Q: The target is an integrase from Allomuricauda: MRTRSTFSISFWISTARRNDGNAKIYARITVDSQRANMSLKYTIPKEIWDSKGSKVLGRTKEAQEINTYLMEVETELFQCYRELRSRTSHVNLQLKVD

The starting minibinder is: MSELMRVFEEMRRIAEEMGPEARRIFERFARELREAPMSEYVEKAREFAEEMIRKFSGPDLSDLIPYILIFMTYVKGDPELAREFRRELLQ

Computed backbone of the complex, before any changes:
Amino acid sequence: MRTRSTFSISFWISTARRNDGNAKIYARITVDSQRANMSLKYTIPKEIWDSKGSKVLGRTKEAQEINTYLMEVETELFQCYRELRSRTSHVNLQLKVD
Amino acid sequence: MSELMRVFEEMRRIAEEMGPEARRIFERFARELREAPMSEYVEKAREFAEEMIRKFSGPDLSDLIPYILIFMTYVKGDPELAREFRRELLQ
Repeated sequence: MRTRSTFSISFWISTARRNDGNAKIYARITVDSQRANMSLKYTIPKEIWDSKGSKVLGRTKEAQEINTYLMEVETELFQCYRELRSRTSHVNLQLKVD
Repeated sequence: MSELMRVFEEMRRIAEEMGPEARRIFERFARELREAPMSEYVEKAREFAEEMIRKFSGPDLSDLIPYILIFMTYVKGDPELAREFRRELLQ
């Protein structure tokens, strides 16, 4: 419990408020079992999403651009987290660093 | 309402649930953003997070931290969204 904190990011898609076969991509940020969702700028056909791999399927330039963007978002979230942790130490944060 | 304003309002909601001291700290953060250039928004958010971490603990703090991280990430990565948020913040 107190010797471990968790911080993780996963990507998922939602068809909420849509009926056009497209889905918006979200990041899910989890801190010690508390979740928040961040909407991202891409909407994609739902059938090209790989939910197990948390990425867009295929090797087209568009798929590669989206997947690169997802990696950049993940990197930035981890960087923001690391900067915050380094400035506050781990005393009051029960967060896991990978 | 921009997605960044929605994240900001979620932070407000959580701070209000944490009590009057947390609410006052959030409202100071809000005033600082209204007065600062956008180039300072990430540092102001970091300072807000640091004060909250120093003064609070428990599940409400854990609920707040992801929204602060999202805020910082939006500001760093989406200047148009940050400008839209600033317009909304300044009314």

A: Every structure and every effect on binding here is a model's prediction, with nothing measured.

Q: Does Y67→I weaken or strengthen the binder's grip?

A: It is predicted to weaken it. In binder helix 4, tyrosine rests on the target's strand residue A36, which isoleucine hardly reaches. Binder D63 also loses contact with target Q34. The starting design remains the parent.

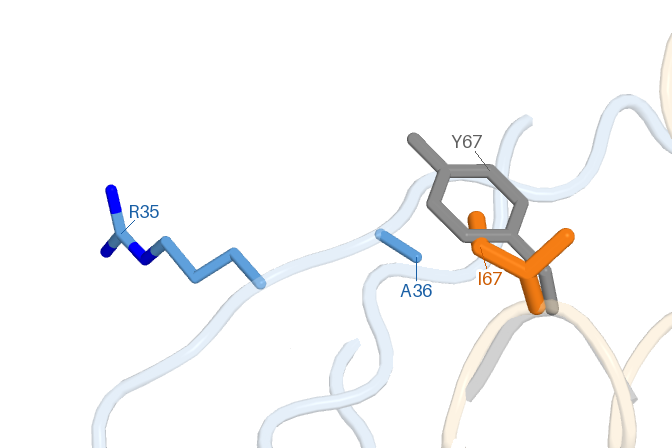
Y67→I near target R35 and A36, with the old side chain gray, the new one orange and target residues blue. Here and below, any dashes link polar atoms that lie close in one sampled model; the description keeps to bonds found in a majority of the models.

Q: Would Y67→N tighten or loosen the grip?

A: Neither, in the prediction. Asparagine also only grazes target A36, so losing that contact cannot alone explain isoleucine's penalty. Isoleucine's branching close to the backbone may suit this helix less well.

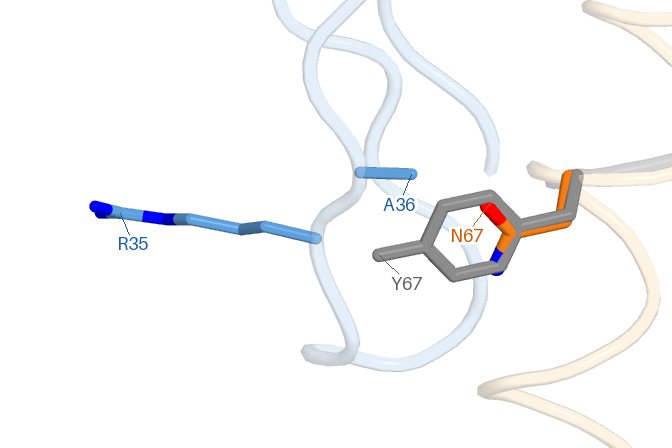
Y67→N near target R35 and A36.

Q: Does R54→H give stronger binding than the parent's?

A: No, predicted binding is about level. Neither side chain at this helix 3 position holds a steady contact with the target. Binder I65 gains a contact with target V31, to no evident benefit.

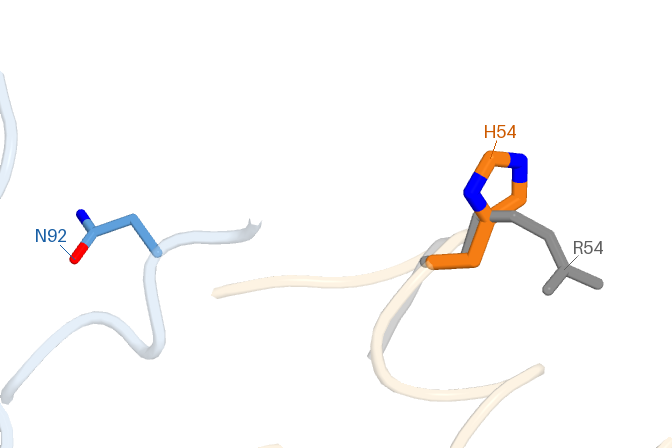
R54→H near target N92.

Q: Is E43→M neutral for binding?

A: Yes, as modelled. Neither glutamate nor methionine, also in helix 3, engages the target consistently. A new contact between binder R54 and target V91 makes little difference.

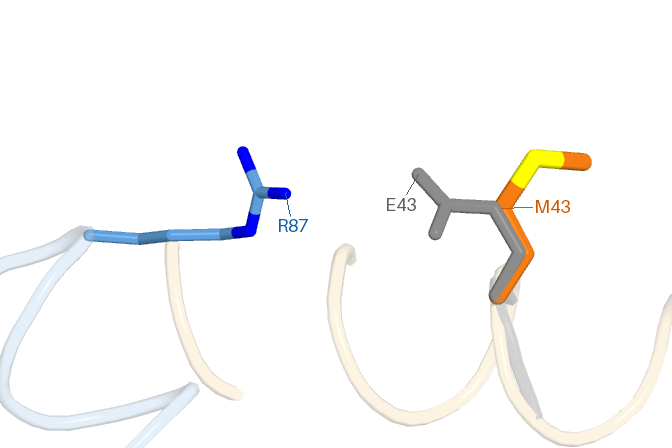
E43→M near target R87.

Q: E3→I: keep or toss?

A: Toss; predicted binding worsens. The glutamate in binder helix 1 hydrogen-bonds to the target's strand residue S39. Isoleucine cannot make that bond and scarcely meets the serine, so a greasy side chain probably suits this polar spot poorly.

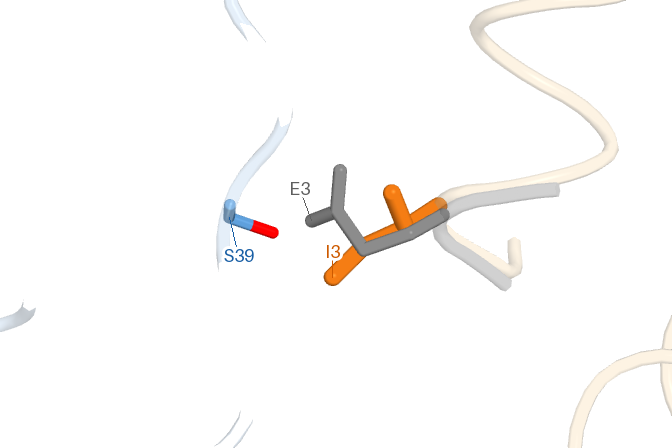
E3→I near target S39.

Q: Does K76→V weaken or strengthen the grip?

A: It weakens it greatly in the prediction. The helix 4 lysine lies against the target's helical E76 and forms a salt bridge with it. With short, uncharged valine, the binder can no longer be placed on the target with confidence. The lysine's reach and charge probably anchor this part of the interface.

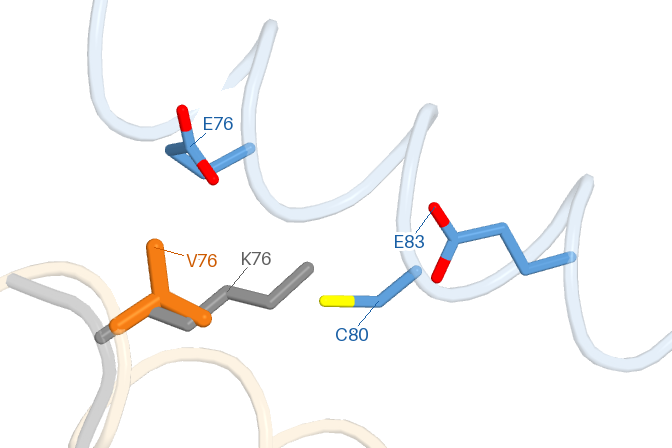
K76→V near target E76, C80 and E83.

Q: Would I53→M tighten or loosen the grip?

A: Neither is expected. The helix 3 isoleucine nestles against target L84, T88 and L93. Methionine, also hydrophobic, keeps the first two, and L93 seems dispensable.

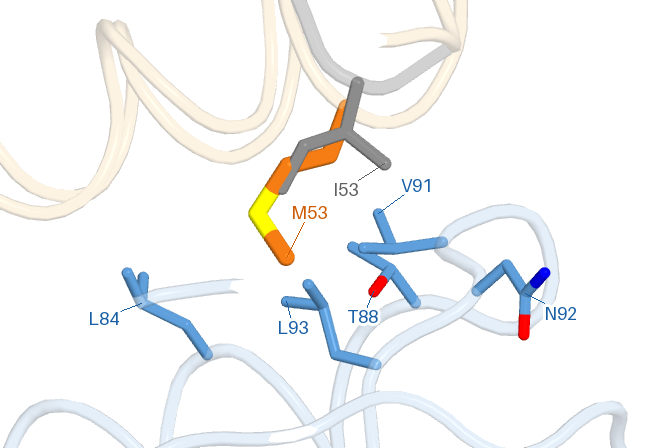
I53→M near target L84, T88 and L93.

Q: Does R46→Y give stronger binding than the parent's?

A: Yes, stronger binding is predicted. The helix 3 arginine forms a salt bridge with target E83 but also presses against the like-charged target R87. Tyrosine lies across E83, L84 and R87 of that helix. Removing the repulsion and covering the leucine with a ring plausibly outweigh the lost salt bridge. This candidate becomes the parent.

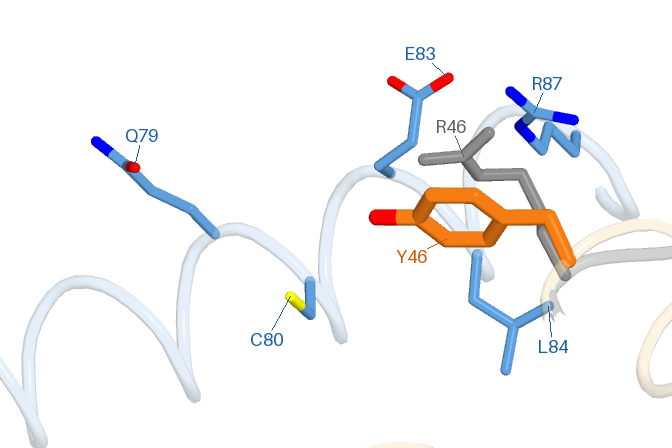
R46→Y near target E83, L84 and R87.

Q: Is Y67→F neutral for binding?

A: Yes, predicted neutral. Phenylalanine keeps the ring against target A36, suggesting that the hydroxyl adds little. Binder I53 slips away from target L93 without apparent cost.

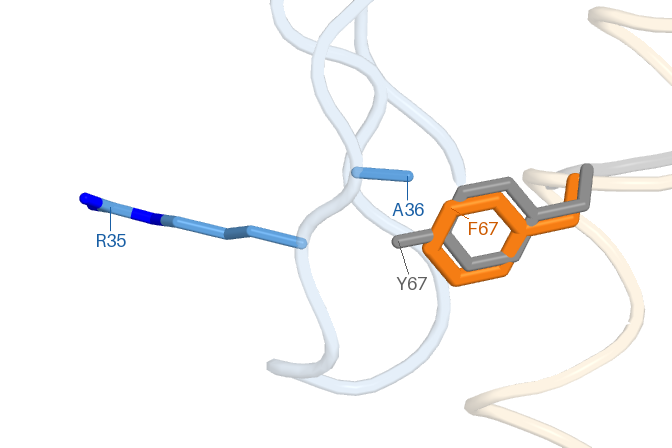
Y67→F near target R35 and A36.

Q: I53→M, now alongside Y46: keep or toss?

A: Either; computed binding hardly moves, so the parent keeps isoleucine. Methionine again holds target L84 and T88 while releasing L93.

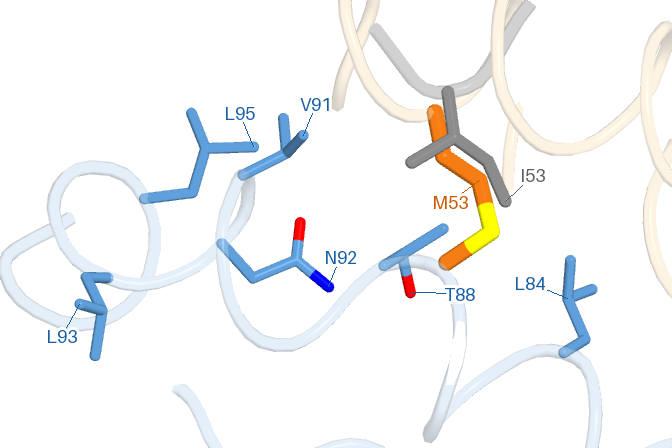
I53→M in the Y46 parent, near target L84, T88 and L93.

Q: Does E43→Q weaken or strengthen the grip?

A: Neither; the predicted grip is essentially unchanged. In this parent, binder E43 forms a salt bridge with target R87. Uncharged glutamine gives it up, and binder I53 loses target L93. The bridge may be worth little because water competes for both charges.

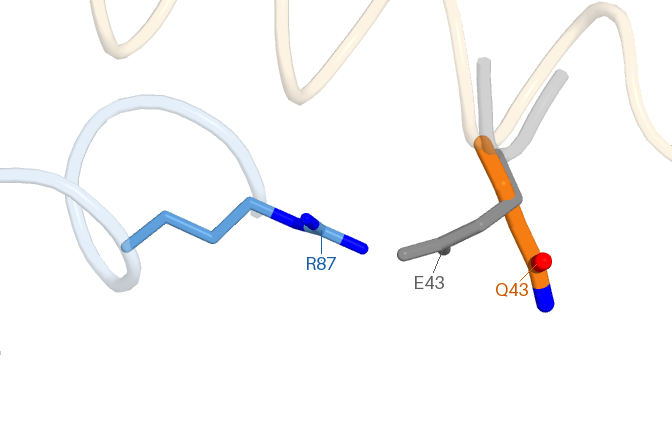
E43→Q near target R87.

Q: Would E3→N tighten or loosen the grip?

A: Neither, by the prediction. Here the glutamate simply leans on target S39, and the shorter asparagine just brushes it. Isoleucine's contact was equally faint, so polarity may matter more than reach, although the two edits have different parents.

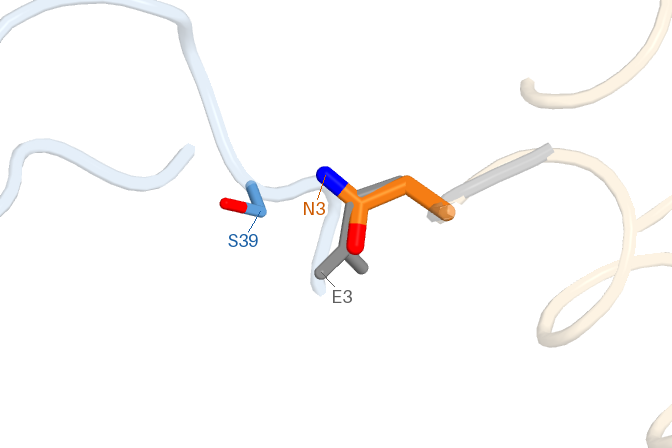
E3→N near target S39.

Q: Does I53→S give stronger binding than the parent's?

A: No, modelled binding roughly matches it. Small, polar serine retains target T88 but leaves both L84 and L93. The contacts do not explain why shedding this hydrophobic packing costs so little.

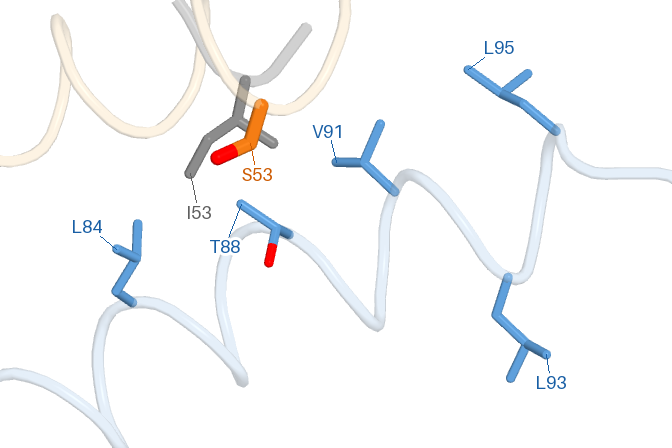
I53→S near target L84, T88 and L93.

Q: Is E43→A neutral for binding?

A: Yes, in the model. Alanine drops the salt bridge to target R87 and puts no steady contact in its place, another sign that the bridge is optional.

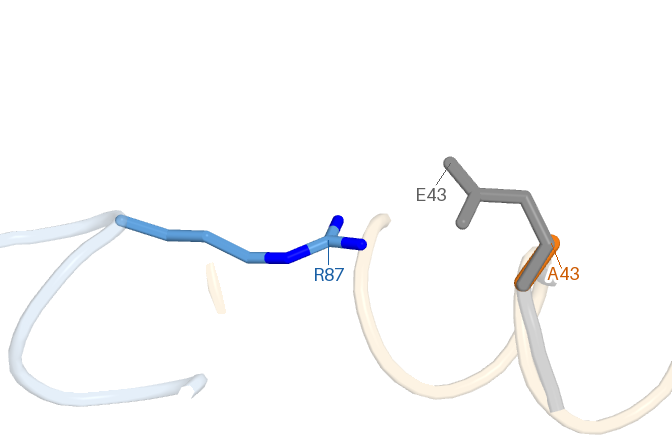
E43→A near target R87.

Q: P66→A: keep or toss?

A: Keep; predicted binding improves. The helix 4 proline touches target strand residues I29, V31 and A36, while alanine touches only V31. Binder P59 gains target Q34, and binder I53 loses target L93. Extra packing is an unlikely explanation. Alanine restores the backbone NH that proline lacks and may let the helix settle better against the strands. The new parent carries R46→Y + P66→A.

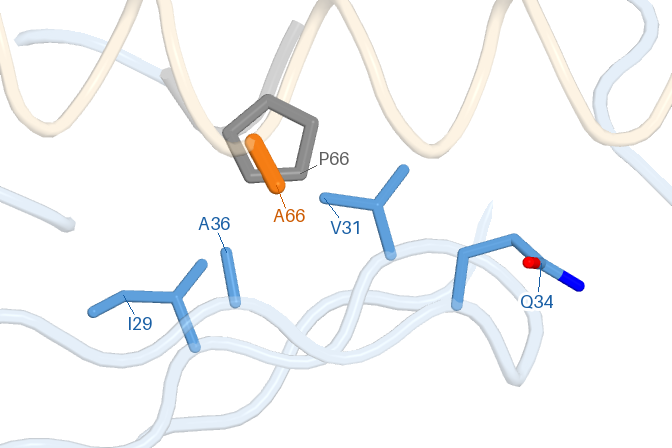
P66→A near target I29, V31, Q34 and A36.

Q: Does S62→A weaken or strengthen the grip?

A: Neither, as computed. In helix 4, alanine sits against target V31 and Q34 just as serine does, so the hydroxyl appears unnecessary. Binder E50 also picks up target T88.

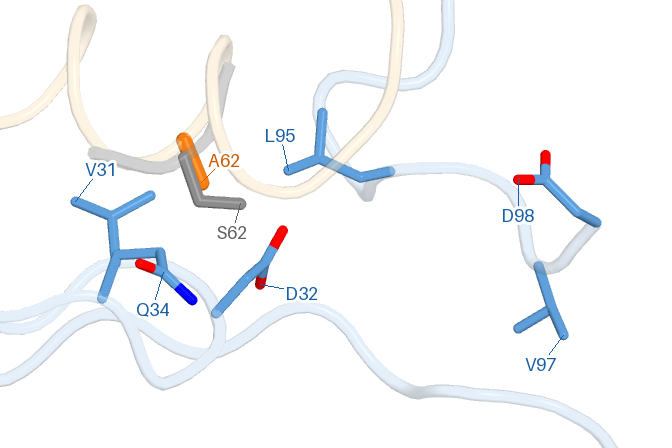
S62→A near target V31 and Q34.

Q: Would E43→L tighten or loosen the grip?

A: Neither is expected. Leucine trades the salt bridge for a glancing contact with target R87, and binder E50 gains target T88. A hydrophobic side chain seems to find little to cover here.

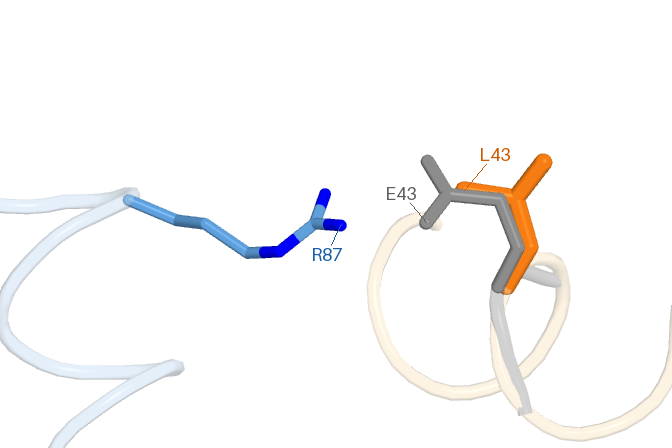
E43→L near target R87.

Q: Does S62→G give stronger binding than the parent's?

A: No, predicted binding weakens. Glycine all but loses target V31 and Q34, and binder A66 also lets go of V31. Serine and alanine share a beta carbon that probably supplies the packing, and glycine's flexibility may also loosen the helix.

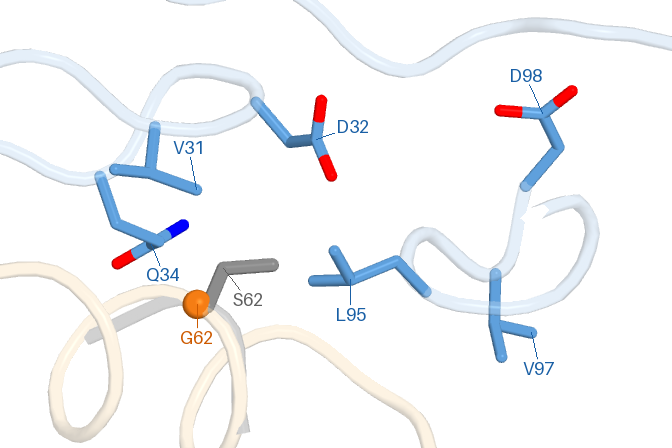
S62→G near target V31 and Q34.

Q: Is D63→G neutral for binding?

A: Yes, predicted neutral, and the parent stands. The aspartate rests on target Q34, which glycine hardly contacts. Since this neighboring helix 4 position tolerates glycine, the penalty at binder position 62 more likely reflects local packing.

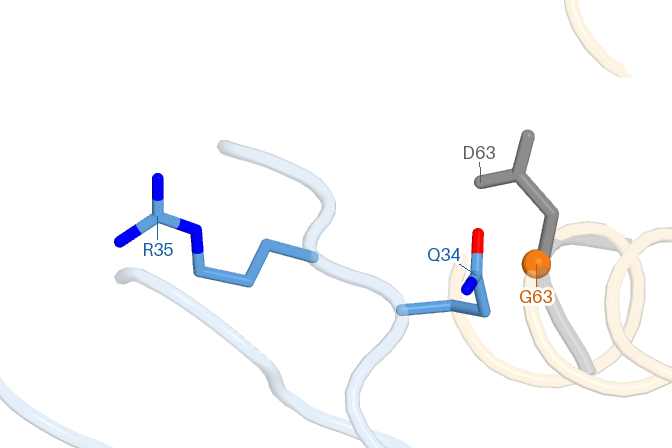
D63→G near target Q34 and R35.

Q: Which design comes out best overall?

A: The one carrying R46→Y + P66→A, predicted to bind far better than the start, with a confidently modelled interface: MSELMRVFEEMRRIAEEMGPEARRIFERFARELREAPMSEYVEKAYEFAEEMIRKFSGPDLSDLIAYILIFMTYVKGDPELAREFRRELLQ

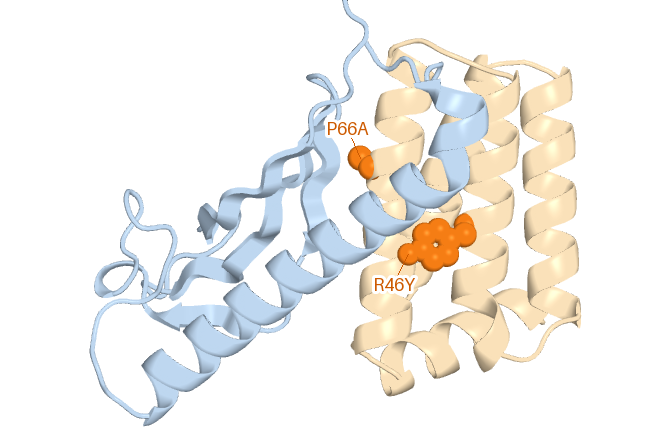
The final complex, with the target pale blue, the binder pale orange and the side chains that differ from the start as orange spheres.

Q: What does this target want from a binder?

A: The predictions favor a hydrophobic face on binder helix 4, flanked by polar contacts. Binder L69 meets target F7, C80 and Y81; binder I70 meets target I29, A36 and M38; and binder M72, T73 and Y74 add cover over target C80, L77 and M38. Binder Y74 also hydrogen-bonds to the backbone of target S39. No candidate edits these positions, so their importance is inferred from contacts alone.

Among the edited binder positions, the predictions favor a long, positive side chain at 76 to pair with target E76, and tyrosine at 46 to span target E83, L84 and R87. Facing target V31, they favor alanine at 66 and a small side chain, serine or alanine, at 62. Position 3 appears to prefer a polar residue beside target S39. Positions 43, 53, 54 and 63 tolerate the replacements tried, and 67 accepts tyrosine, phenylalanine or asparagine.

Above all, the predictions argue against trading the binder's K76 for a short, uncharged residue such as valine. They also disfavor arginine at 46 beside target R87, proline at 66, glycine at 62, and isoleucine at 3 or 67.